# Side-chain recognition between a minibinder and muconolactone delta-isomerase

The target was a muconolactone delta-isomerase from Chitinophagaceae, and the binder was a helical protein of 81 residues.

Target sequence: MKKFQAVIHFTMDDSFMNLIPSHRTYINYLINKKIVDSYAVSMESRTVWITINAESKTEADKYLAKSPLYRYWSYHIEELVVYDGQLFRLPTVQYN

Starting binder sequence: SERREGETEEEREEREEIERLEREKAEFRRLYAKLLELVKKIPPDSELAKEAIALLLKQLFNNNLVEEYREMIRRVEAAIQ

Computed backbone of the complex, before any changes:
Amino acid sequence: MKKFQAVIHFTMDDSFMNLIPSHRTYINYLINKKIVDSYAVSMESRTVWITINAESKTEADKYLAKSPLYRYWSYHIEELVVYDGQLFRLPTVQYN
Amino acid sequence: SERREGETEEEREEREEIERLEREKAEFRRLYAKLLELVKKIPPDSELAKEAIALLLKQLFNNNLVEEYREMIRRVEAAIQ
């Protein structure tokens, strides 16, 4: 299992806006399955960053291709050798 | 749910989970669609329109932001009158 960073630039139209909820449902599914570790969007440059757990770039690409918004995307995928952050440094906490 | 013809077990499980997630967010999806239509009725360069578009783009499947959508809808409806 490797980690990949997708860097995505997108265009928008009315059809894009109508598809956002379906796209978000798909992303949430991938997060719940632990296929996606992080998902971020910036409107400053119309960029999406998605961190993907996969065996290969081809598999990571297959996950991206299933998004309802795929046709709006121009992107590349890079394999990550380091991925770290607060999520990986938090202790396990039991909530009553 | 029954497997559809030609569907693998993995495909059925994916579809069922996506359908479950859609049902859990039905009120959010209704409010999203309503706000998207309402925003078209105000000046697109207005600060209110920019705020509404930012909220639509915030992608709020994380619960409890339904009230932000309700408040934005109220503000946009008031601005239309």

The site centred on a largely helical stretch of the target from Met17 to Tyr29, with Met12, Met43 and Lys66 nearby. The binder met it with its first two helices. All structures and binding outcomes described here were computed, and none was measured. Each variant was made from the best design so far, called the baseline, and compared with it.

1. L56P replaced a leucine in the binder's second helix that packed against target Met17. This form was predicted to grip the target far less tightly than the baseline, and it was discarded. No reliable bound arrangement emerged. Proline lacks the amide hydrogen needed for helical hydrogen bonding, so it probably distorted the helix as well as removing a nonpolar contact.

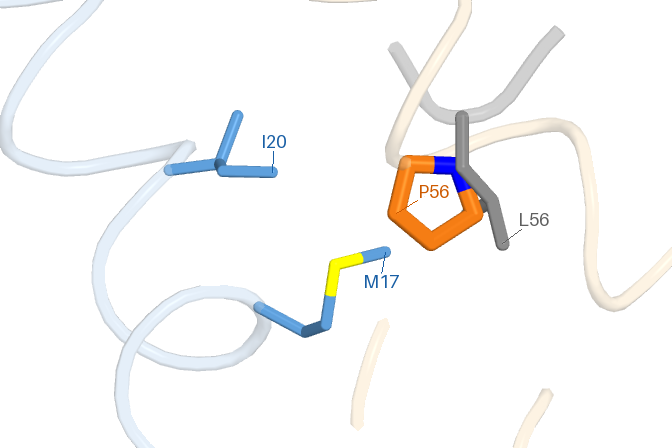
L56P is shown near target Met17 and Ile20, with the old side chain gray, the new one orange and target residues blue. Here and below, any dashes link polar atoms that lie close in one sampled model; only those that persist from model to model count as bonds in the text.

2. E14W replaced a first-helix glutamate that lay against target Tyr29 and formed a salt bridge with target Lys66. The predicted change was a large decrease in binding, and the baseline stood. The variant could not be placed on the target with confidence. Tryptophan offers a broad packing surface but no charge, so losing the pairing with lysine was a plausible cause.

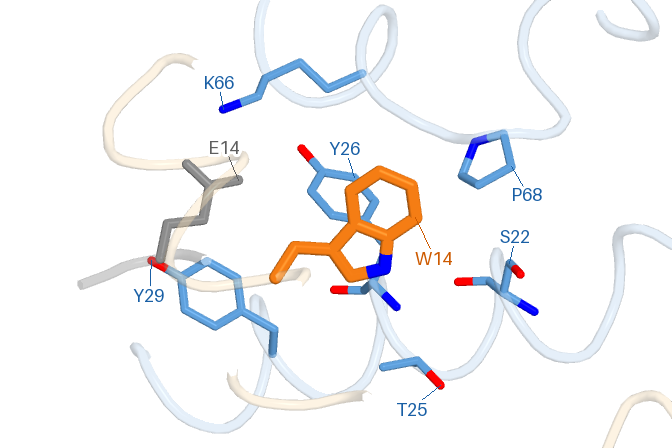
E14W is overlaid on the earlier pose near target Thr25, Tyr26, Tyr29 and Lys66.

3. E14I put a smaller, branched hydrocarbon in place of the same glutamate, the partner of target Tyr29 and Lys66. Computationally, it bound very unfavorably compared with the baseline and was dropped. Again the complex was uncertain. That two such different nonpolar side chains fared alike suggested that the charge mattered more than the size.

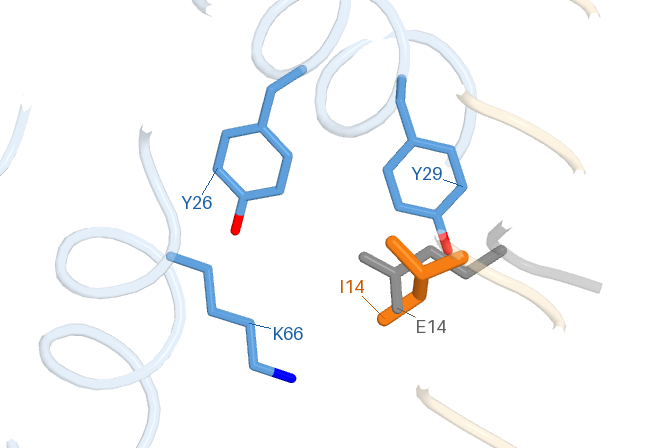
E14I is shown near target Tyr26, Tyr29 and Lys66.

4. R29P replaced a first-helix arginine that packed on target Pro21 and hydrogen-bonded to its backbone. The model made this binder likely to be much looser than the baseline, which was kept. It found no dependable binding position. Proline could not supply the hydrogen bond and probably kinked the helix where it crossed the site.

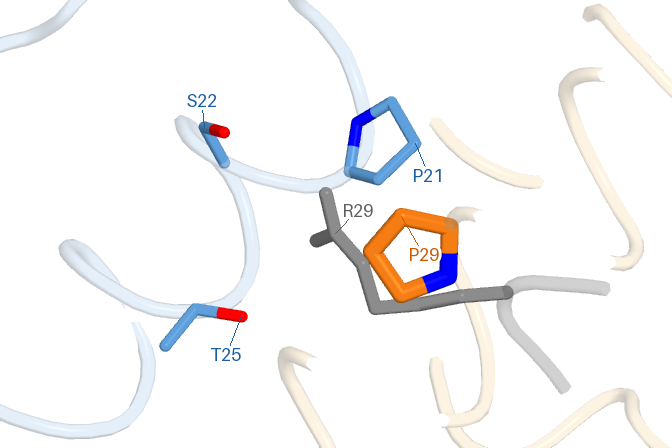
R29P is shown near target Pro21, Ser22 and Thr25.

5. A33Y/Q59R/F61V/N63D changed the binder's first helix, its second helix and the following loop. Ala33 and Asn63 had no persistent target contacts. Gln59 packed on target Arg24 and made a backbone hydrogen bond to it, while Phe61 lay against target Arg24, Thr25 and Asn28. The combination was predicted to be highly beneficial for binding and became the baseline. Binder Tyr33 packed on target Asn18 and Pro21 and hydrogen-bonded to the Asn18 backbone, and binder Arg59 lay against Ile20 and Pro21. Val61 packed on target Val41 and made a backbone hydrogen bond to Arg24, while Asp63 hydrogen-bonded to target Asn28. The unchanged binder Leu60 gained packing on target Phe16 and a backbone hydrogen bond to Tyr39. The second helix appeared to have reseated to reach more nonpolar surface and a target strand, but no single replacement could be credited.

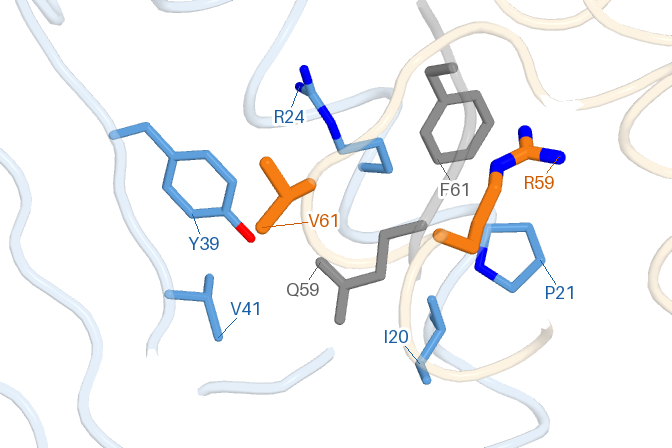
F61V and Q59R are shown near target Ile20, Pro21, Arg24, Tyr39 and Val41, with the old binder overlaid on the new pose.

6. E17R reversed the charge of a first-helix glutamate that packed on target Tyr29. The mutant was expected to bind far less avidly than the baseline and was set aside. Its placement was unresolved. The glutamate had no salt bridge to lose, but a longer, positive side chain may have been unwelcome near the target's lysines.

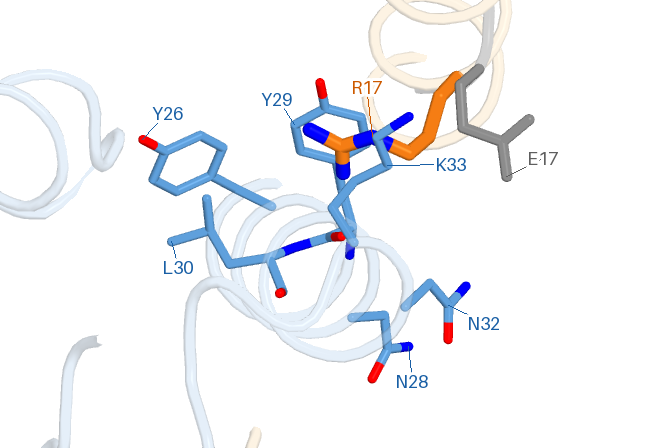
E17R is overlaid on the earlier pose near target Tyr29, Asn32 and Lys33.

7. R3I/F28A/D63N/Q81N changed binder Asp63, which hydrogen-bonded to target Asn28, together with Arg3, Phe28 and Gln81, which had no lasting contact with the target. The predicted grip was much weaker, so the baseline was retained. No convincing complex formed in the model. Losing the charge at position 63 or most of the side chain at position 28 might have contributed, though the effects could not be separated.

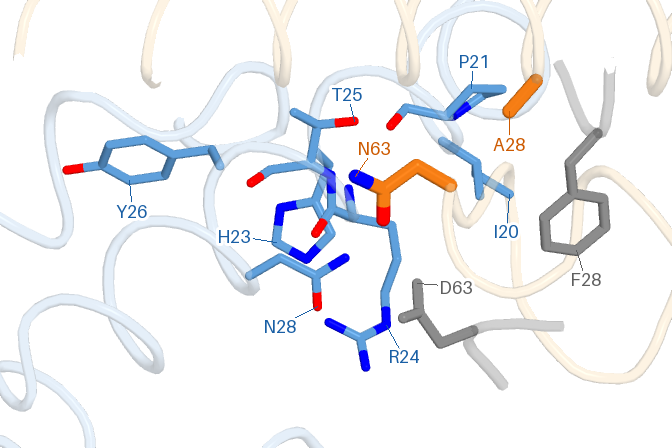
D63N and F28A are overlaid on the earlier pose near target Pro21, Arg24, Thr25 and Asn28.

8. I18W enlarged a first-helix isoleucine that rested on target Tyr29. Computed binding fell sharply, and the replacement was not kept. The binder had no well-defined position on the target. The indole ring was probably too large for a place shared with the other side chains gathered around that tyrosine.

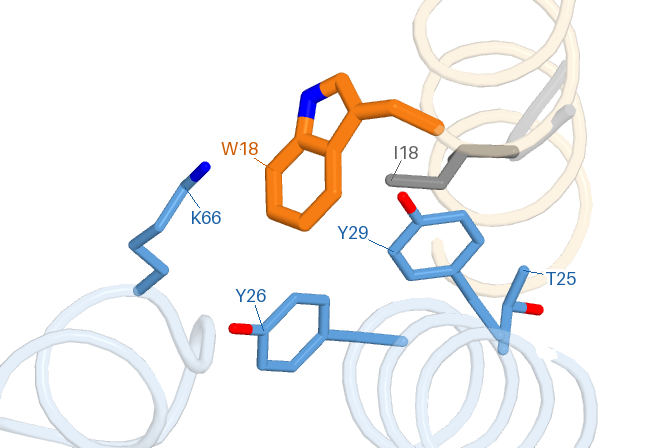
I18W is overlaid on the earlier pose near target Thr25, Tyr26, Tyr29 and Lys66.

9. L60V shortened a second-helix leucine that packed on target Phe16, Ile20 and Val41 and made a backbone hydrogen bond to Tyr39. In the computation this variant compared very poorly with the baseline and was abandoned. No trustworthy bound structure resulted. Valine probably could not reach as far into the nonpolar patch, and its branching next to the backbone suits a helix less well.

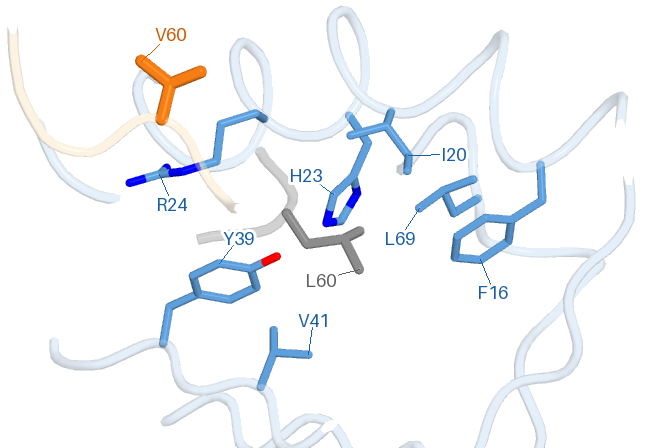
L60V is overlaid on the earlier pose near target Phe16, Ile20, Tyr39 and Val41.

10. L21H replaced a first-helix leucine lying against target Asn28 and Tyr29. The binder was predicted to be far looser, leaving the baseline unchanged. The model did not settle on a complex. A flat, polar imidazole was likely a poor substitute for a hydrocarbon covering the tyrosine.

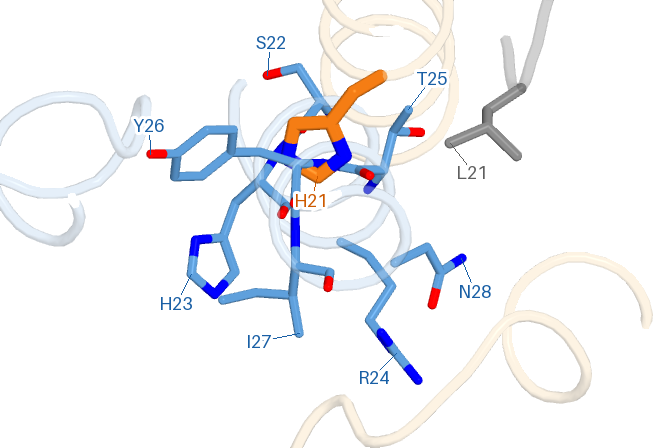
L21H is overlaid on the earlier pose near target Arg24, Thr25 and Asn28.

11. Y33S/L57M/R59Y/L60M changed binder Tyr33, which engaged target Asn18 and Pro21, and part of the second helix. There Leu57 touched target Met12 and Met17, Arg59 touched Ile20 and Pro21, and Leu60 met Phe16, Ile20, Tyr39 and Val41. The set was predicted to be detrimental to binding and was not carried forward. Ser33 lost steady contact with the target. The other new residues kept their partners, with Met57 also reaching target Ile20 and Met43, and Tyr59 and Met60 reaching Arg24. Binder Arg29 gained hydrogen bonds to target Pro21, Ser22 and Thr25. The loss of Tyr33 may have outweighed these additions, although it was not tested alone.

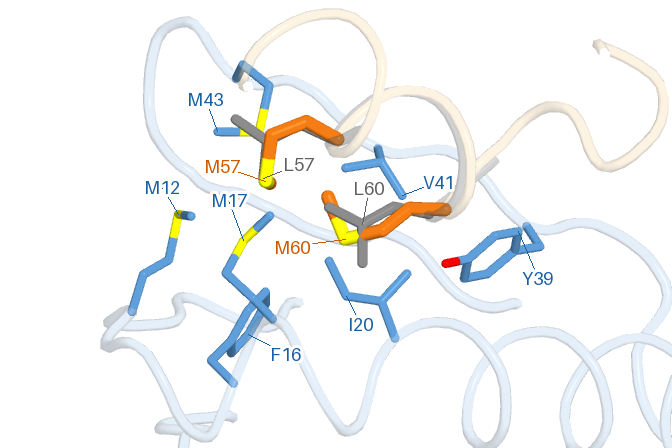
L60M and L57M are shown near target Met12, Phe16, Met17, Ile20, Val41 and Met43.

12. F28L replaced a first-helix phenylalanine that made no sustained contact with the target. The mutant was expected to bind more avidly, and it became the baseline. Leu28 also stayed clear of the target. Elsewhere, binder Arg29 gained a hydrogen bond to target Ser22, and binder Arg59 packed against target Arg24 despite their like charges. The effect was presumably indirect, perhaps an adjustment of the binder's own packing, and the contacts did not fully explain it.

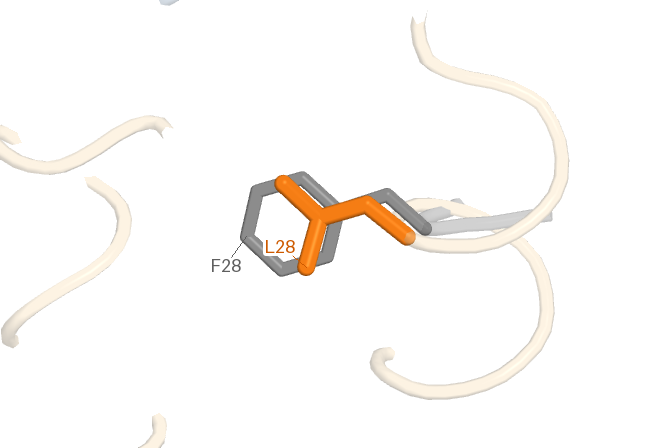
F28L is shown with no target residue close enough to be drawn.

13. I18E/E22H/K25T/L60W altered both contacting helices of the binder. Ile18 packed on target Tyr29, Glu22 packed on and hydrogen-bonded to target Thr25, and Lys25 had no steady partner. Leu60 met target Phe16, Ile20 and the Tyr39 strand. The modelled grip was far less tight, and the baseline remained. No credible bound position was found. A charge at position 18, a disturbed hydrogen bond at 22 or excess bulk at 60 could each have been responsible.

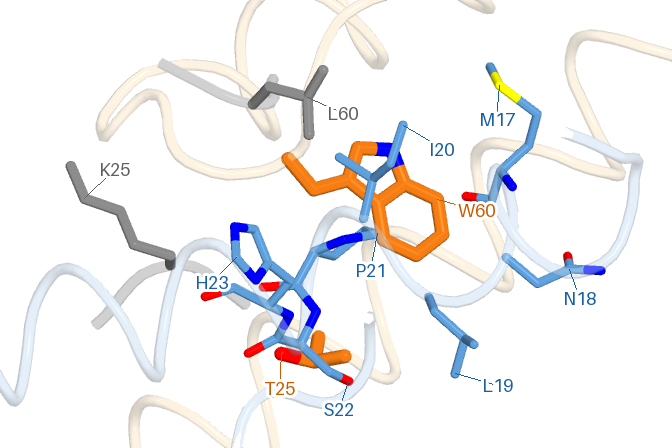
L60W and K25T are overlaid on the earlier pose near target Ile20, Pro21, Ser22 and His23.

14. R29D/Y33E/R59L/N62T replaced binder Arg29, hydrogen-bonded to target Ser22, and Tyr33, which engaged target Asn18 and Pro21. It also replaced Arg59, packed on target Ile20 and Arg24, and loop residue Asn62, which only grazed Arg24. Predicted binding decreased greatly, and the set was discarded. Asp29 merely brushed target Pro21, Glu33 had no stable contact, Leu59 packed on Ile20 and Pro21, and Thr62 still grazed Arg24. Binder Leu60 gained a backbone hydrogen bond to Arg24, but Glu14 and Glu17 left target Tyr29, and the salt bridge to Lys66 broke. The first helix seemed to have loosened along its length, perhaps because the smaller acidic residues could not hold it in place.

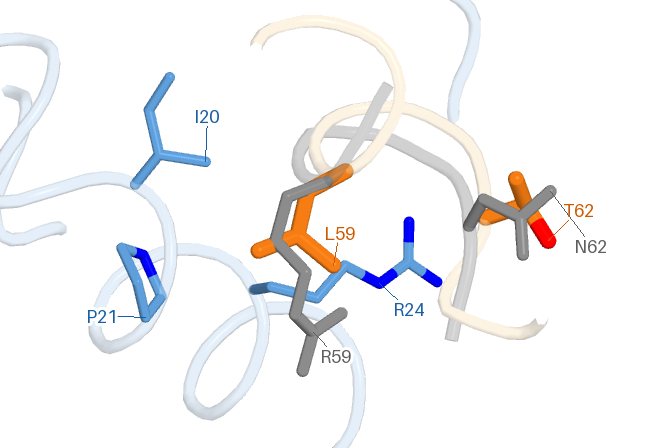
R59L and N62T are shown near target Ile20, Pro21 and Arg24.

15. R23A/N62T/D63P/V66I changed binder Asp63, which by then formed a salt bridge with target Arg24 as well as its hydrogen bond to Asn28. Neighbouring Asn62 lightly touched Arg24, while Arg23 in the first helix and Val66 in the third had no regular target contact. Computationally, this binder fared far worse than the baseline and was dropped. Its bound structure was uncertain. Proline could make neither of the aspartate's interactions and would constrain the loop, a plausible but unisolated cause.

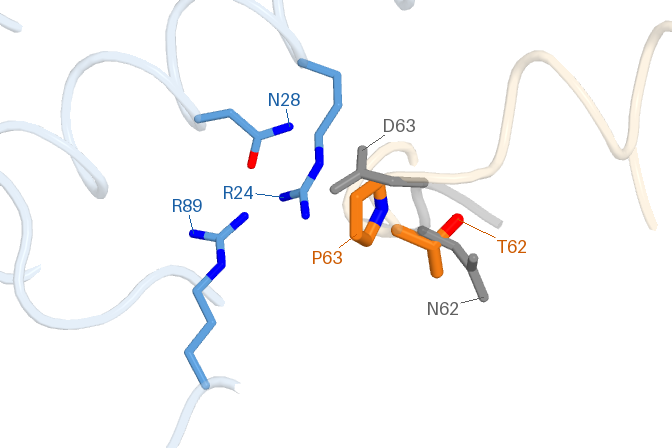
D63P and N62T are overlaid on the earlier pose near target Arg24, Asn28 and Arg89.

16. E14G/E17M/L21D/L57Y replaced binder Glu14, Glu17 and Leu21, which all packed on target Tyr29, with Glu14 also pairing with Lys66 and Leu21 touching Thr25. Binder Leu57 lay against target Met12 and Met17. The variant was predicted to be much looser and was not adopted. It could not be positioned reliably. Disrupting the group around Tyr29 was a likely cause, consistent with the single replacements at positions 14, 17 and 21, so the effect of Tyr57 remained unknown.

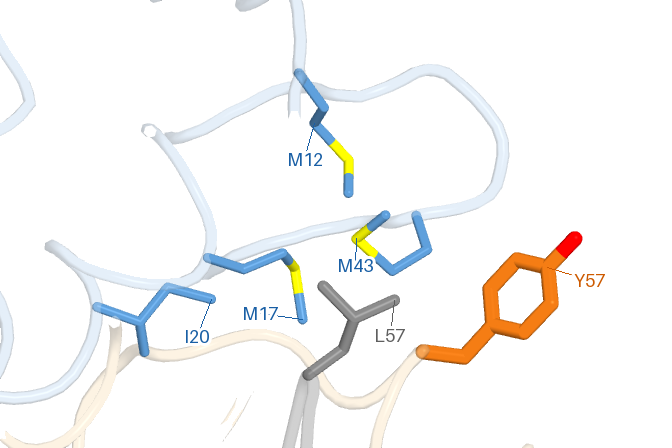
L57Y is overlaid on the earlier pose near target Met12, Met17, Ile20 and Met43.

The best design overall was variant 12, carrying F28L/A33Y/Q59R/F61V/N63D. It was predicted to bind far better than the starting design, with a confidently modelled interface.

Final binder sequence: SERREGETEEEREEREEIERLEREKAELRRLYYKLLELVKKIPPDSELAKEAIALLLKRLVNDNLVEEYREMIRRVEAAIQ

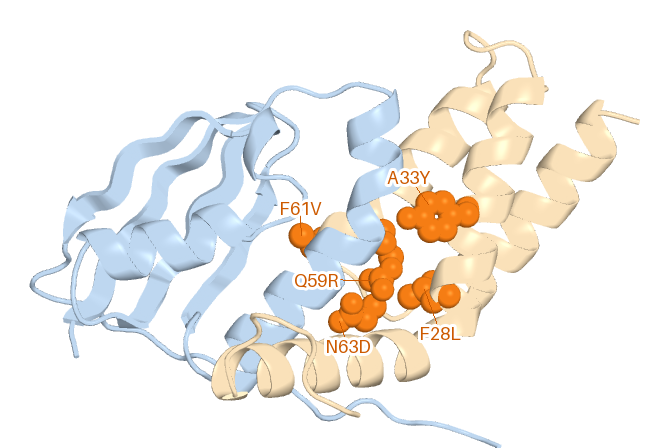
The whole final complex is shown with the target pale blue, the binder pale orange and side chains that differ from the start as orange spheres.

Along the binder's first helix, the predictions favored acidic residues at positions 14 and 17 and medium-sized aliphatic ones at 18 and 21, all gathered on target Tyr29, with Glu14 also pairing with Lys66. The preferred design used Glu22 and Arg29 to hydrogen-bond to target Thr25 and Ser22. Its Tyr32 and Tyr33 combined ring packing around target Pro21 with hydrogen bonds to the target backbone, and Leu36 covered Met17 and Asn18. Positions 32 and 36 were never varied. Away from the interface, leucine was preferred to phenylalanine at 28.

In and after the second helix, the predictions favored leucines at 57 and 60 against the target's nonpolar patch of Met12, Phe16, Met17 and Ile20. They also favored a long side chain at 59, a compact valine at 61 beside target Tyr39 and Val41, and an aspartate at 63 facing Arg24 and Asn28, though these were supported only as a group. They disfavored proline in the contacting helices, loss or reversal of charge at 14 and 17, bulk at 18, polarity at 21 and a shorter side chain at 60. Combinations that removed Tyr33 or Asp63 were also predicted to bind less well.